# Substitutions in a minibinder against a bacterial YhcG N-terminal domain-containing protein

The starting design is an 86-residue, four-helix minibinder modelled against a bacterial YhcG N-terminal domain-containing protein. All structures and binding effects described here come from computation, not experiment.

Target sequence: MTTYIDEIRGILASARQNAFNAVNTAMVEAYWLIGKRIIEQEQHGEDRAVYGEGILKELSKALTTEFGRGFSYANLRNFRQFYLTYRDDKICYTLCSKLAWSQYKYFLLS

Starting design: QEYRLGGYTIKKLRILAKMMFNAFLEELGIDPDSDDEELLKAAYEKFKDENLSPEELAVGKKIAEIKKEKGFEAALEYFQEVLRAQ

Folding the sequences together gives this model.
């Protein structure tokens, strides 16, 4: 019999994976919210595409200065696109939910 | 562009996968815009190892082989068959 010990191993492994997934989930939700706020800022300005580009370049400079890597202009465009792609889905509250994550796992292509 | 997996377009799944990997890179302290291809490749393999079972990794390898040999559409069809079998 190792069923008792195997069950405890399973509990620990699940807890460690959940903690890891929770951090990733929090960051992905932050990316969506950053994208949302960028779109909201663009809507305050004149209806100009150039204005939106300027916002991202200024934001990139400010965030890189304060927080370091991860906030390049290209990455902020990705956050903006992420929000636009998922803005109409309730998946925002379940973006890293078991449903989307389960289906996405098989599509890990680079 | 209208290819789908489990109710999601490929476009939606691709950007979600990108965001998940971006979060993983940040956890490792790796710049997502790094031009160090070997570093990013190693991080991606680690990402897969931490998120996929050995069975899922084997499916991923098969998908990559089919895509290389027969193209994207054949790889997608195989993936859809795998999803239906579950």
């Amino acid at each position: 019999m190792t069923t008792y010990i195997d069950e405890i191993r399973g509990i620990l492994a699940s807890a460690r994976q959940n903690a890891f997934n929770a951090v990733n989930t929090a960051m992905v939700e932050a990316y969506w919210l950053i994208g949302k706020r960028i779109i909201e800022q663009e809507q305050h300005g004149e209806d100009r595409a150039v204005y939106g580009e300027g916002i991202l370049k200024e934001l990139s400079k400010a965030l890189t200065t304060e927080f370091g890597r991860g906030f390049s202009y290209a990455n902020l465009r990705n956050f903006r696109q992420f929000y636009l792609t998922y803005r109409d889905d309730k998946i925002c509250y379940t973006l890293c939910s078991k449903l989307a994550w389960s289906q996405y796992k098989y599509f890990l292509l680079s | 562009q209208e290819y789908r997996l489990g109710g999601y377009t490929i476009k939606k799944l691709r950007i979600l996968a990108k965001m998940m990997f971006n979060a993983f890179l940040e956890e490792l302290g790796i710049d997502p815009d790094s031009d160090d291809e070997e570093l990013l490749k190693a991080a991606y393999e680690k990402f897969k190892d931490e998120n996929l079972s050995p069975e899922e990794l084997a499916v991923g390898k098969k998908i990559a082989e089919i895509k290389k040999e027969k193209g994207f559409e054949a790889a997608l069809e195989y993936f859809q068959e795998v999803l239906r079998a579950q």

Helix 1 of the binder supplies much of the interface. Its Ile15, Leu16 and Met19 gather around target Phe82, its Lys12 forms a salt bridge with target Asp89, and its Asn22 hydrogen-bonds to target Tyr31 and Asn75. The following loop lies against target Arg69, Gly70 and Ser72, while helices 2 to 4 meet the target's segment from Lys105 to Leu109.

Each step alters binder residues in the reference, the best design so far, which is initially the starting design.

## 1. Tyr8 and Lys12

With valine in place of Tyr8 and asparagine in place of Lys12, the design ranks far worse. It has no reliable modelled pose. In the reference, Tyr8 only grazes the target, whereas Lys12 rests on target Thr85 and Tyr86 and pairs with Asp89. A short, neutral asparagine cannot keep that salt bridge, a plausible cost, although the two substitutions are not tested separately.

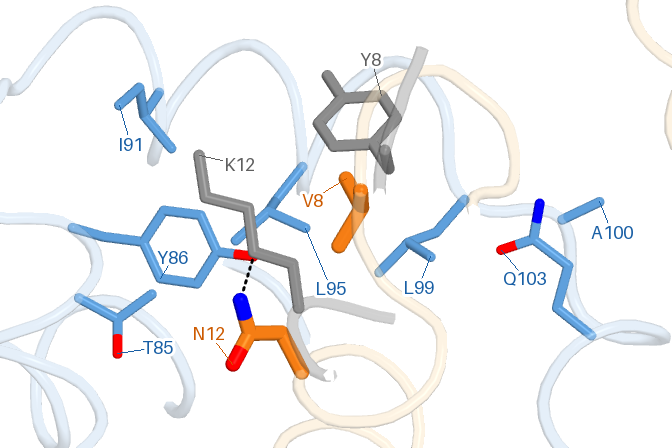
Asparagine in place of Lys12 and valine in place of Tyr8, with old side chains gray, new ones orange, and target residues including Thr85, Tyr86 and Leu99 blue. Only one of the repeated predictions is pictured each time, with dashes for its possible hydrogen bonds; the discussion ignores those that don't recur across predictions.

## 2. Ala23

Glutamate in place of Ala23 makes predicted affinity fall sharply. The alanine sits against target Asn24, and the variant cannot be placed with any certainty. A longer, charged side chain probably fits poorly where a methyl group lies close to the target.

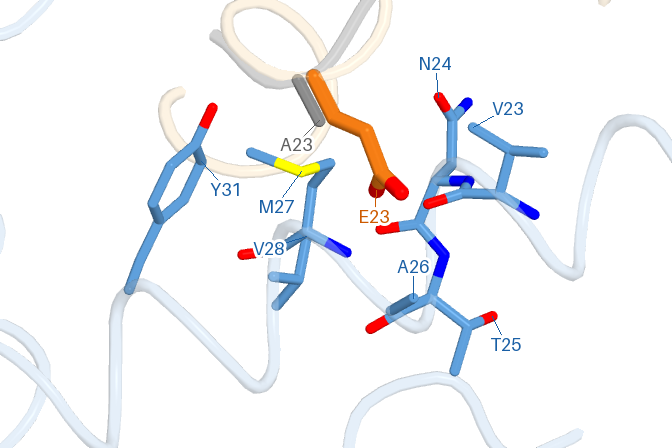
Glutamate in place of Ala23, laid onto the earlier design's pose near target Asn24, Met27 and Val28.

## 3. Ile15, Asn51, Leu52 and Leu83

This step combines leucine in place of Ile15, isoleucine in place of Asn51, glutamate in place of Leu52 and asparagine in place of Leu83, and it ranks far worse. In the reference, Ile15 contacts target Phe82, Thr85 and Tyr86, and the others touch target Trp101, Lys105 and Tyr106, respectively. Exchanging leucines for polar residues may remove useful packing, but no dependable pose emerges to show this.

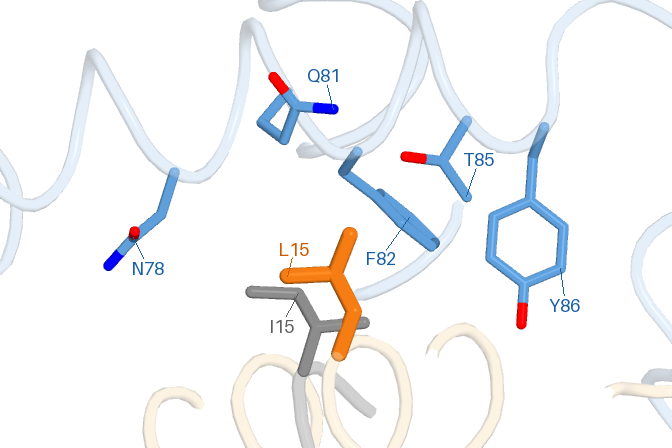
Leucine in place of Ile15, with target Phe82, Thr85 and Tyr86.

## 4. Ile10, Lys12, Ala17 and Gln86

A design with leucine in place of Ile10, valine in place of both Lys12 and Ala17, and isoleucine in place of Gln86 is expected to be a far weaker binder. Its position on the target is unresolved. Nonpolar side chains can reproduce neither the Lys12 salt bridge to target Asp89 nor the Gln86 hydrogen bond to target Tyr106, and either loss may contribute.

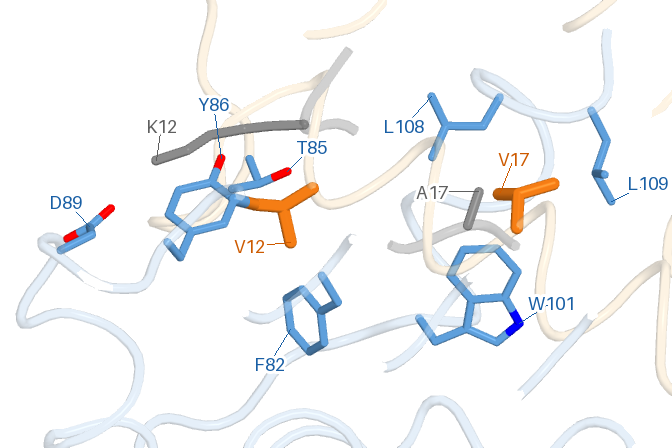
Valine in place of Lys12 and of Ala17, with target Tyr86, Asp89, Trp101 and Leu108.

## 5. Met19

Tyrosine in place of Met19 is expected to reduce affinity greatly. The methionine nestles among target Val28, Tyr31, Asn78, Phe79 and Phe82, while the variant finds no convincing pose. This largely hydrophobic pocket seems to suit a flexible chain better than a rigid ring bearing a hydroxyl.

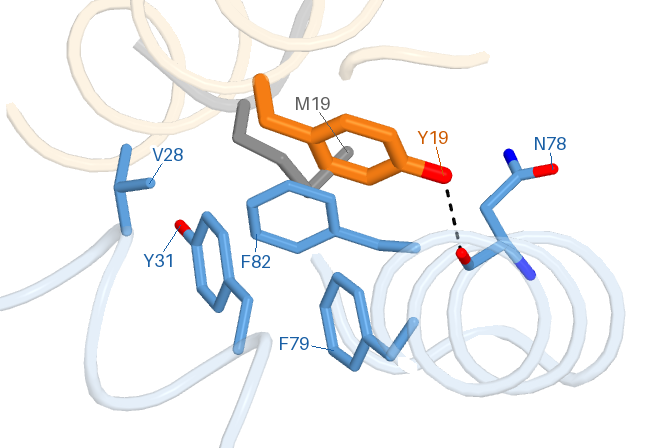
Tyrosine in place of Met19, among target Val28, Tyr31, Asn78, Phe79 and Phe82.

## 6. Glu50

With arginine in place of Glu50, predicted affinity rises, and the variant becomes the reference. The glutamate only brushes target Gln17 and Phe20, whereas the arginine lies against Phe20 and makes a backbone hydrogen bond to target Lys105. Arginine's long chain and positive charge generally suit aromatic neighbours, which may explain the gain. The pose also shifts, bringing binder Leu5 onto target Tyr104 and binder Ile10 and Leu13 onto target Leu108, at the expense of some contacts with target Gln103 and Phe107.

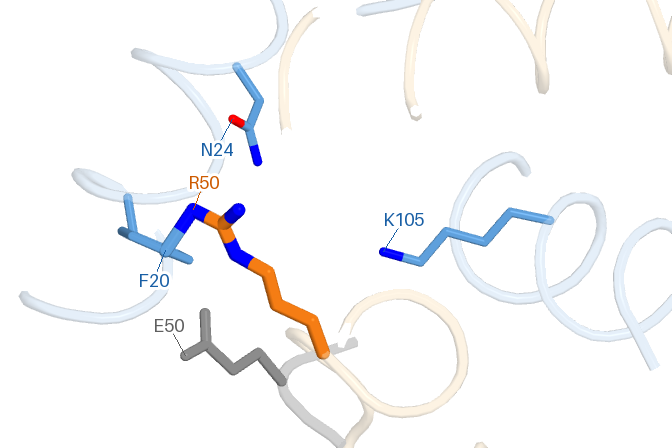
Arginine in place of Glu50, with target Phe20, Asn24 and Lys105.

## 7. Arg14

Glutamine in place of Arg14 leaves predicted affinity about the same, so the reference stands. Both side chains merely skim target Leu108, suggesting that the charge here matters little. Binder Ile10 loses its contact with target Leu108 without evident cost.

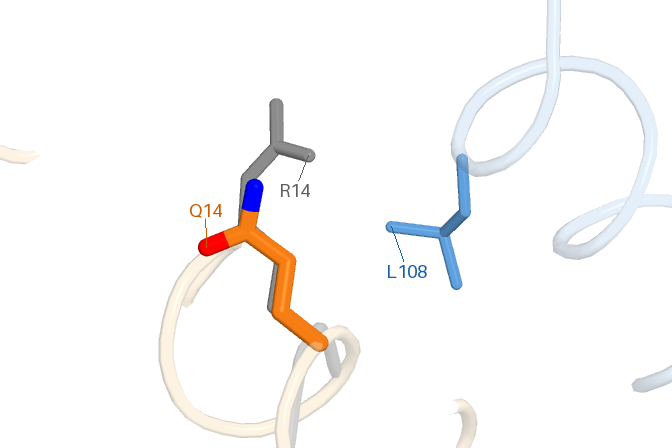
Glutamine in place of Arg14, beside target Leu108.

## 8. Asn22, Glu26, Gly29 and Gly60

With leucine in place of both Asn22 and Gly29, and tyrosine in place of both Glu26 and Gly60, the design ranks far worse. The modelled complex is too uncertain to interpret. Leucine cannot supply the hydrogen bonds that Asn22 makes to target Tyr31 and Asn75, and replacing Gly29 may distort a loop whose backbone bonds to target Arg69. Neither explanation is tested alone.

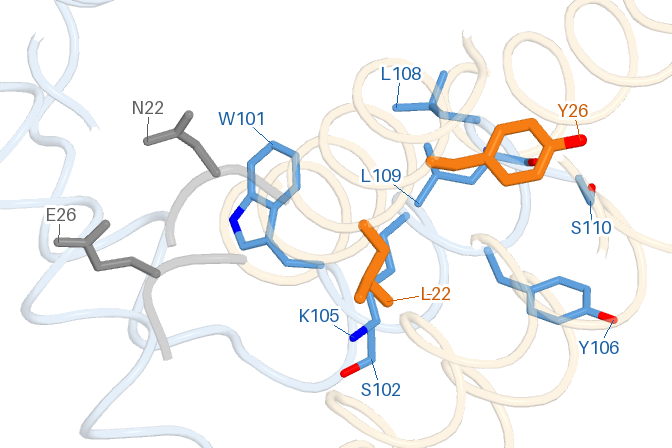
Leucine in place of Asn22 and tyrosine in place of Glu26, laid onto the earlier design's pose, with target Trp101, Lys105 and Tyr106 drawn.

## 9. Tyr8, Ile10, Arg50 and Lys61

Glycine in place of Tyr8, leucine in place of Ile10, methionine in place of Arg50 and phenylalanine in place of Lys61 together make predicted affinity fall steeply. No trustworthy pose results. The step removes the arginine on target Phe20 and a tyrosine that now hydrogen-bonds to target Thr94, though the share of each substitution is unknown.

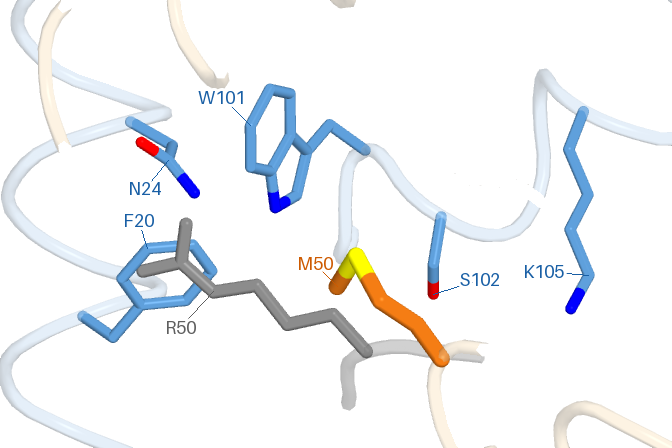
Methionine in place of Arg50, with target Phe20, Trp101 and Lys105.

## 10. Glu26 and Tyr44

Phenylalanine in place of Glu26 and arginine in place of Tyr44 are together expected to enhance affinity, and both are carried forward. Where the glutamate hardly reaches the target, the phenylalanine settles against target Met27 and Phe71. Arg44 keeps the tyrosine's packing on target Leu109 but not its hydrogen bond. Elsewhere, binder Asp49 gains a hydrogen bond to target Tyr106, and binder Asn22 loses its bond to target Tyr31. The added hydrophobic packing is a plausible contributor, but the gain belongs to the pair.

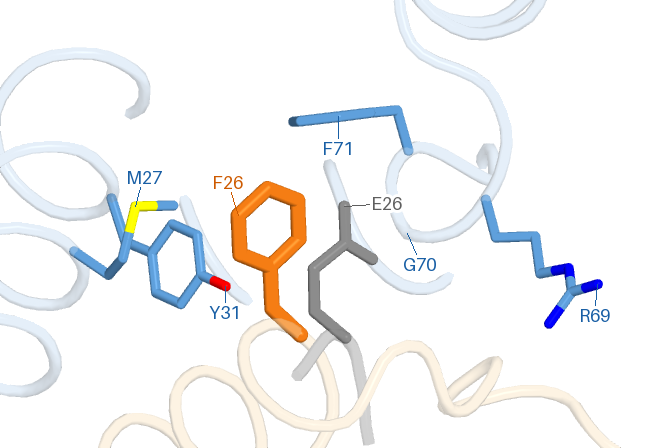
Phenylalanine in place of Glu26, with target Met27, Tyr31 and Phe71.

## 11. Ala23

With leucine in place of Ala23, the design ranks far worse. Leucine retains the contact with target Asn24 and also reaches Met27 and Tyr31. However, binder Met20 loses its backbone hydrogen bond to target Asn24, and binder Asn22 comes off target Tyr31. Together with the glutamate of step 2, this suggests that extra bulk here, charged or not, unsettles the surrounding interface.

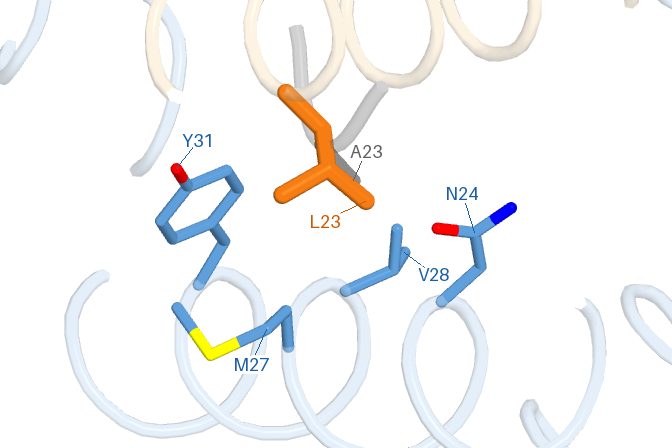
Leucine in place of Ala23, with target Asn24, Met27, Val28 and Tyr31.

## 12. Phe47

Leucine in place of Phe47 is expected to give a weaker binder. It still touches target Leu109 but loses the packing and backbone hydrogen bond with target Lys105, and binder Asp49 and Leu57 disengage from target Tyr106. The broader aromatic ring may hold this part of the binder against the target.

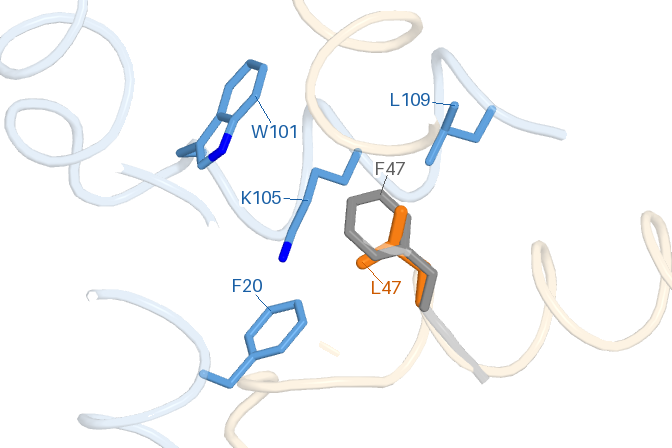
Leucine in place of Phe47, with target Trp101, Lys105 and Leu109.

## 13. Ile15

With arginine in place of Ile15, predicted affinity falls a long way. The arginine hydrogen-bonds to target Thr85 but gives up the isoleucine's packing on target Phe82 and Thr85. The binder shifts, losing contacts as distant as that of its Asp31 with target Arg69. A polar bond appears to be a poor exchange for nonpolar cover at this site.

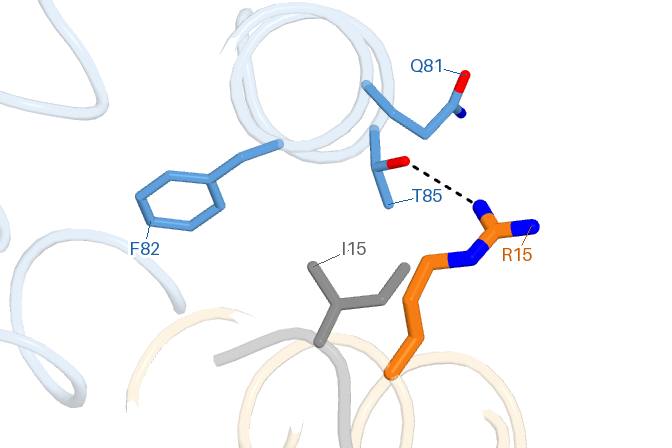
Arginine in place of Ile15, with target Gln81, Phe82 and Thr85.

## 14. Ile10, Asn22, Glu27 and Ala64

The design with valine in place of Ile10, glutamate in place of both Asn22 and Ala64, and glutamine in place of Glu27 ranks better and becomes the reference. Gln27 stays against target Phe20 and Val23 and adds a hydrogen bond to the Phe20 backbone, perhaps because an amide can donate one where a carboxylate cannot. Glu64 reaches target Tyr106, whereas the alanine has no steady partner.

Val10 keeps the contact with target Phe107, and Glu22 keeps the hydrogen bond to target Asn75 while leaving target Tyr31. Binder Leu13 and Met20 also gain packing on target Leu95 and Cys96, respectively. No single substitution can be credited.

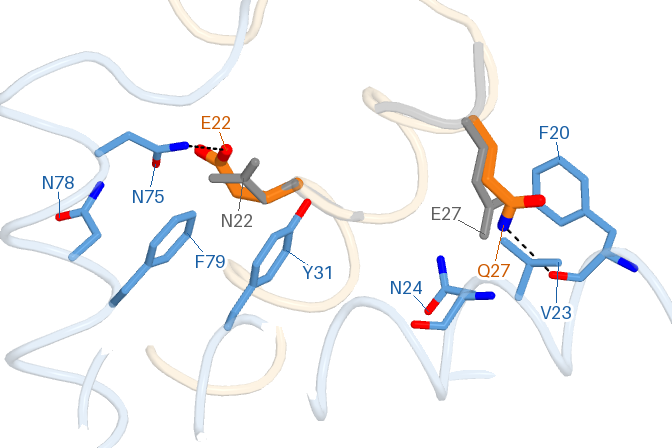
Glutamine in place of Glu27 and glutamate in place of Asn22, with target Phe20, Val23, Tyr31 and Asn75.

## 15. Phe26, Phe47, Ile63 and Phe79

Leucine in place of both Phe26 and Ile63, with isoleucine in place of both Phe47 and Phe79, is expected to reduce affinity severely. In a shifted pose, Leu26 still meets target Met27, but Ile47 leaves target Lys105 and Leu109 for Trp101. Leu63 moves off target Phe107, and Ile79 loses target Gln103 and Tyr104. The loss of aromatic bulk may loosen the fit, in keeping with step 12, although the individual effects cannot be separated.

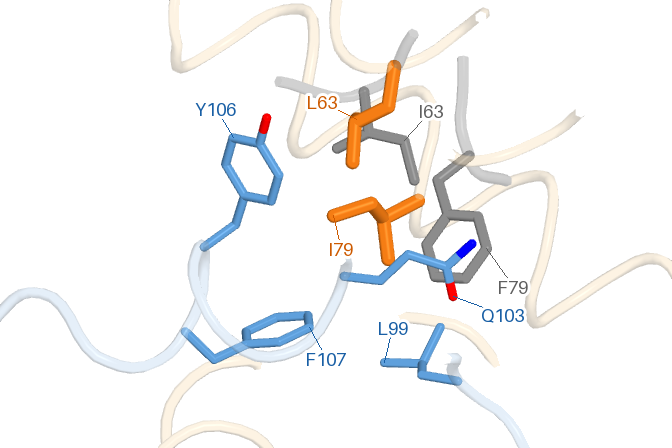
Isoleucine in place of Phe79 and leucine in place of Ile63, with the old binder laid onto the new pose near target Gln103, Tyr106 and Phe107.

## 16. Leu52 and Leu83

With tyrosine in place of both Leu52 and Leu83, the design is expected to be a much weaker binder. Leu52 lies against target Ser102 and Tyr106, whereas Tyr52 makes only glancing contacts. Position 83 moves from target Tyr104 to Trp101, and binder Leu5 and Val10 lose target Phe107. Step 3 also puts more polar residues at both sites, so at least one may prefer a nonpolar side chain.

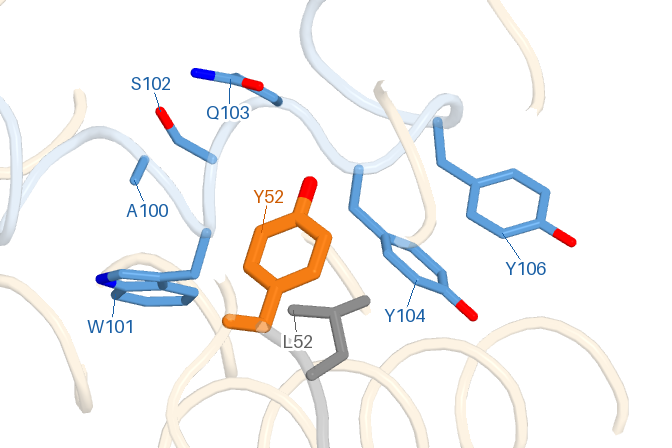
Tyrosine in place of Leu52, with target Trp101, Ser102, Gln103 and Tyr106.

## 17. Glu56

Tyrosine in place of Glu56 ranks worse. The glutamate rests against target Gln103, while the tyrosine finds no lasting partner. Binder Leu16, Val59 and Lys61 also lose target Leu99, Gln103 and Tyr106, respectively, suggesting that the ring disturbs packing without adding any of its own.

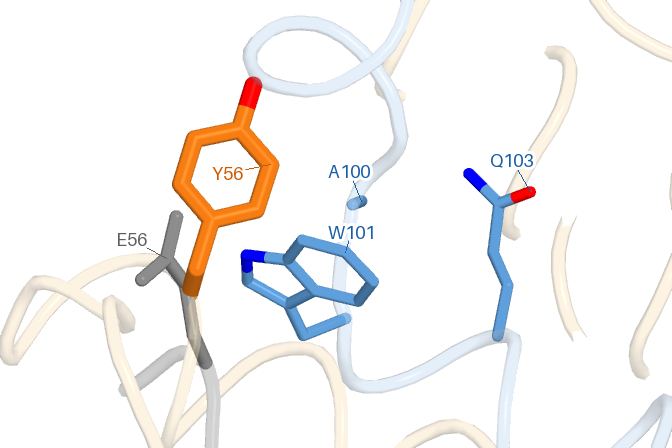
Tyrosine in place of Glu56, with target Ala100, Trp101 and Gln103.

## The final design

The best design overall is that of step 14, which ranks far better than the start and has a confidently predicted interface. It carries Arg50 from step 6, Phe26 and Arg44 from step 10, and Val10, Glu22, Gln27 and Glu64 from step 14.

Final design: QEYRLGGYTVKKLRILAKMMFEAFLFQLGIDPDSDDEELLKAAREKFKDRNLSPEELAVGKKIEEIKKEKGFEAALEYFQEVLRAQ

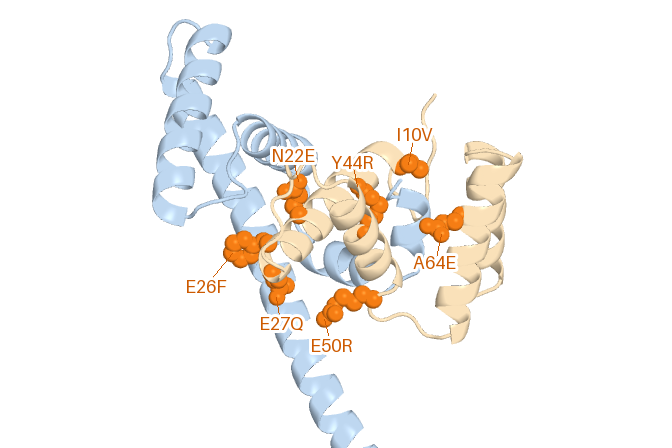
The whole final complex, with the target pale blue, the binder pale orange and the side chains that differ from the start as orange spheres.

## What this target wants from a binder

The predictions favor a closely fitted, largely nonpolar face on helix 1. Single substitutions support a hydrophobic Ile15 on target Phe82, a flexible Met19 in the pocket lined by target Tyr31, Phe79 and Phe82, and a small Ala23 against target Asn24. Beyond that helix, they support an aromatic Phe47 on target Lys105 and Leu109, Arg50 on target Phe20, and glutamate over tyrosine at position 56.

Evidence from combined substitutions is less direct. It is consistent with Lys12 paired with target Asp89, a hydrogen-bonding residue at position 22 for target Asn75, Phe26 on target Met27, and Gln27 bonded to the backbone of target Phe20. It also favors nonpolar Leu52, Phe79 and Leu83 around target Tyr104, Tyr106 and Phe107.

The predictions disfavor bulk at binder position 23, arginine at 15, tyrosine at 19 or 56, and loss of the ring at 47. Extra contacts from one side chain are not expected to help when they come at the cost of the surrounding fit.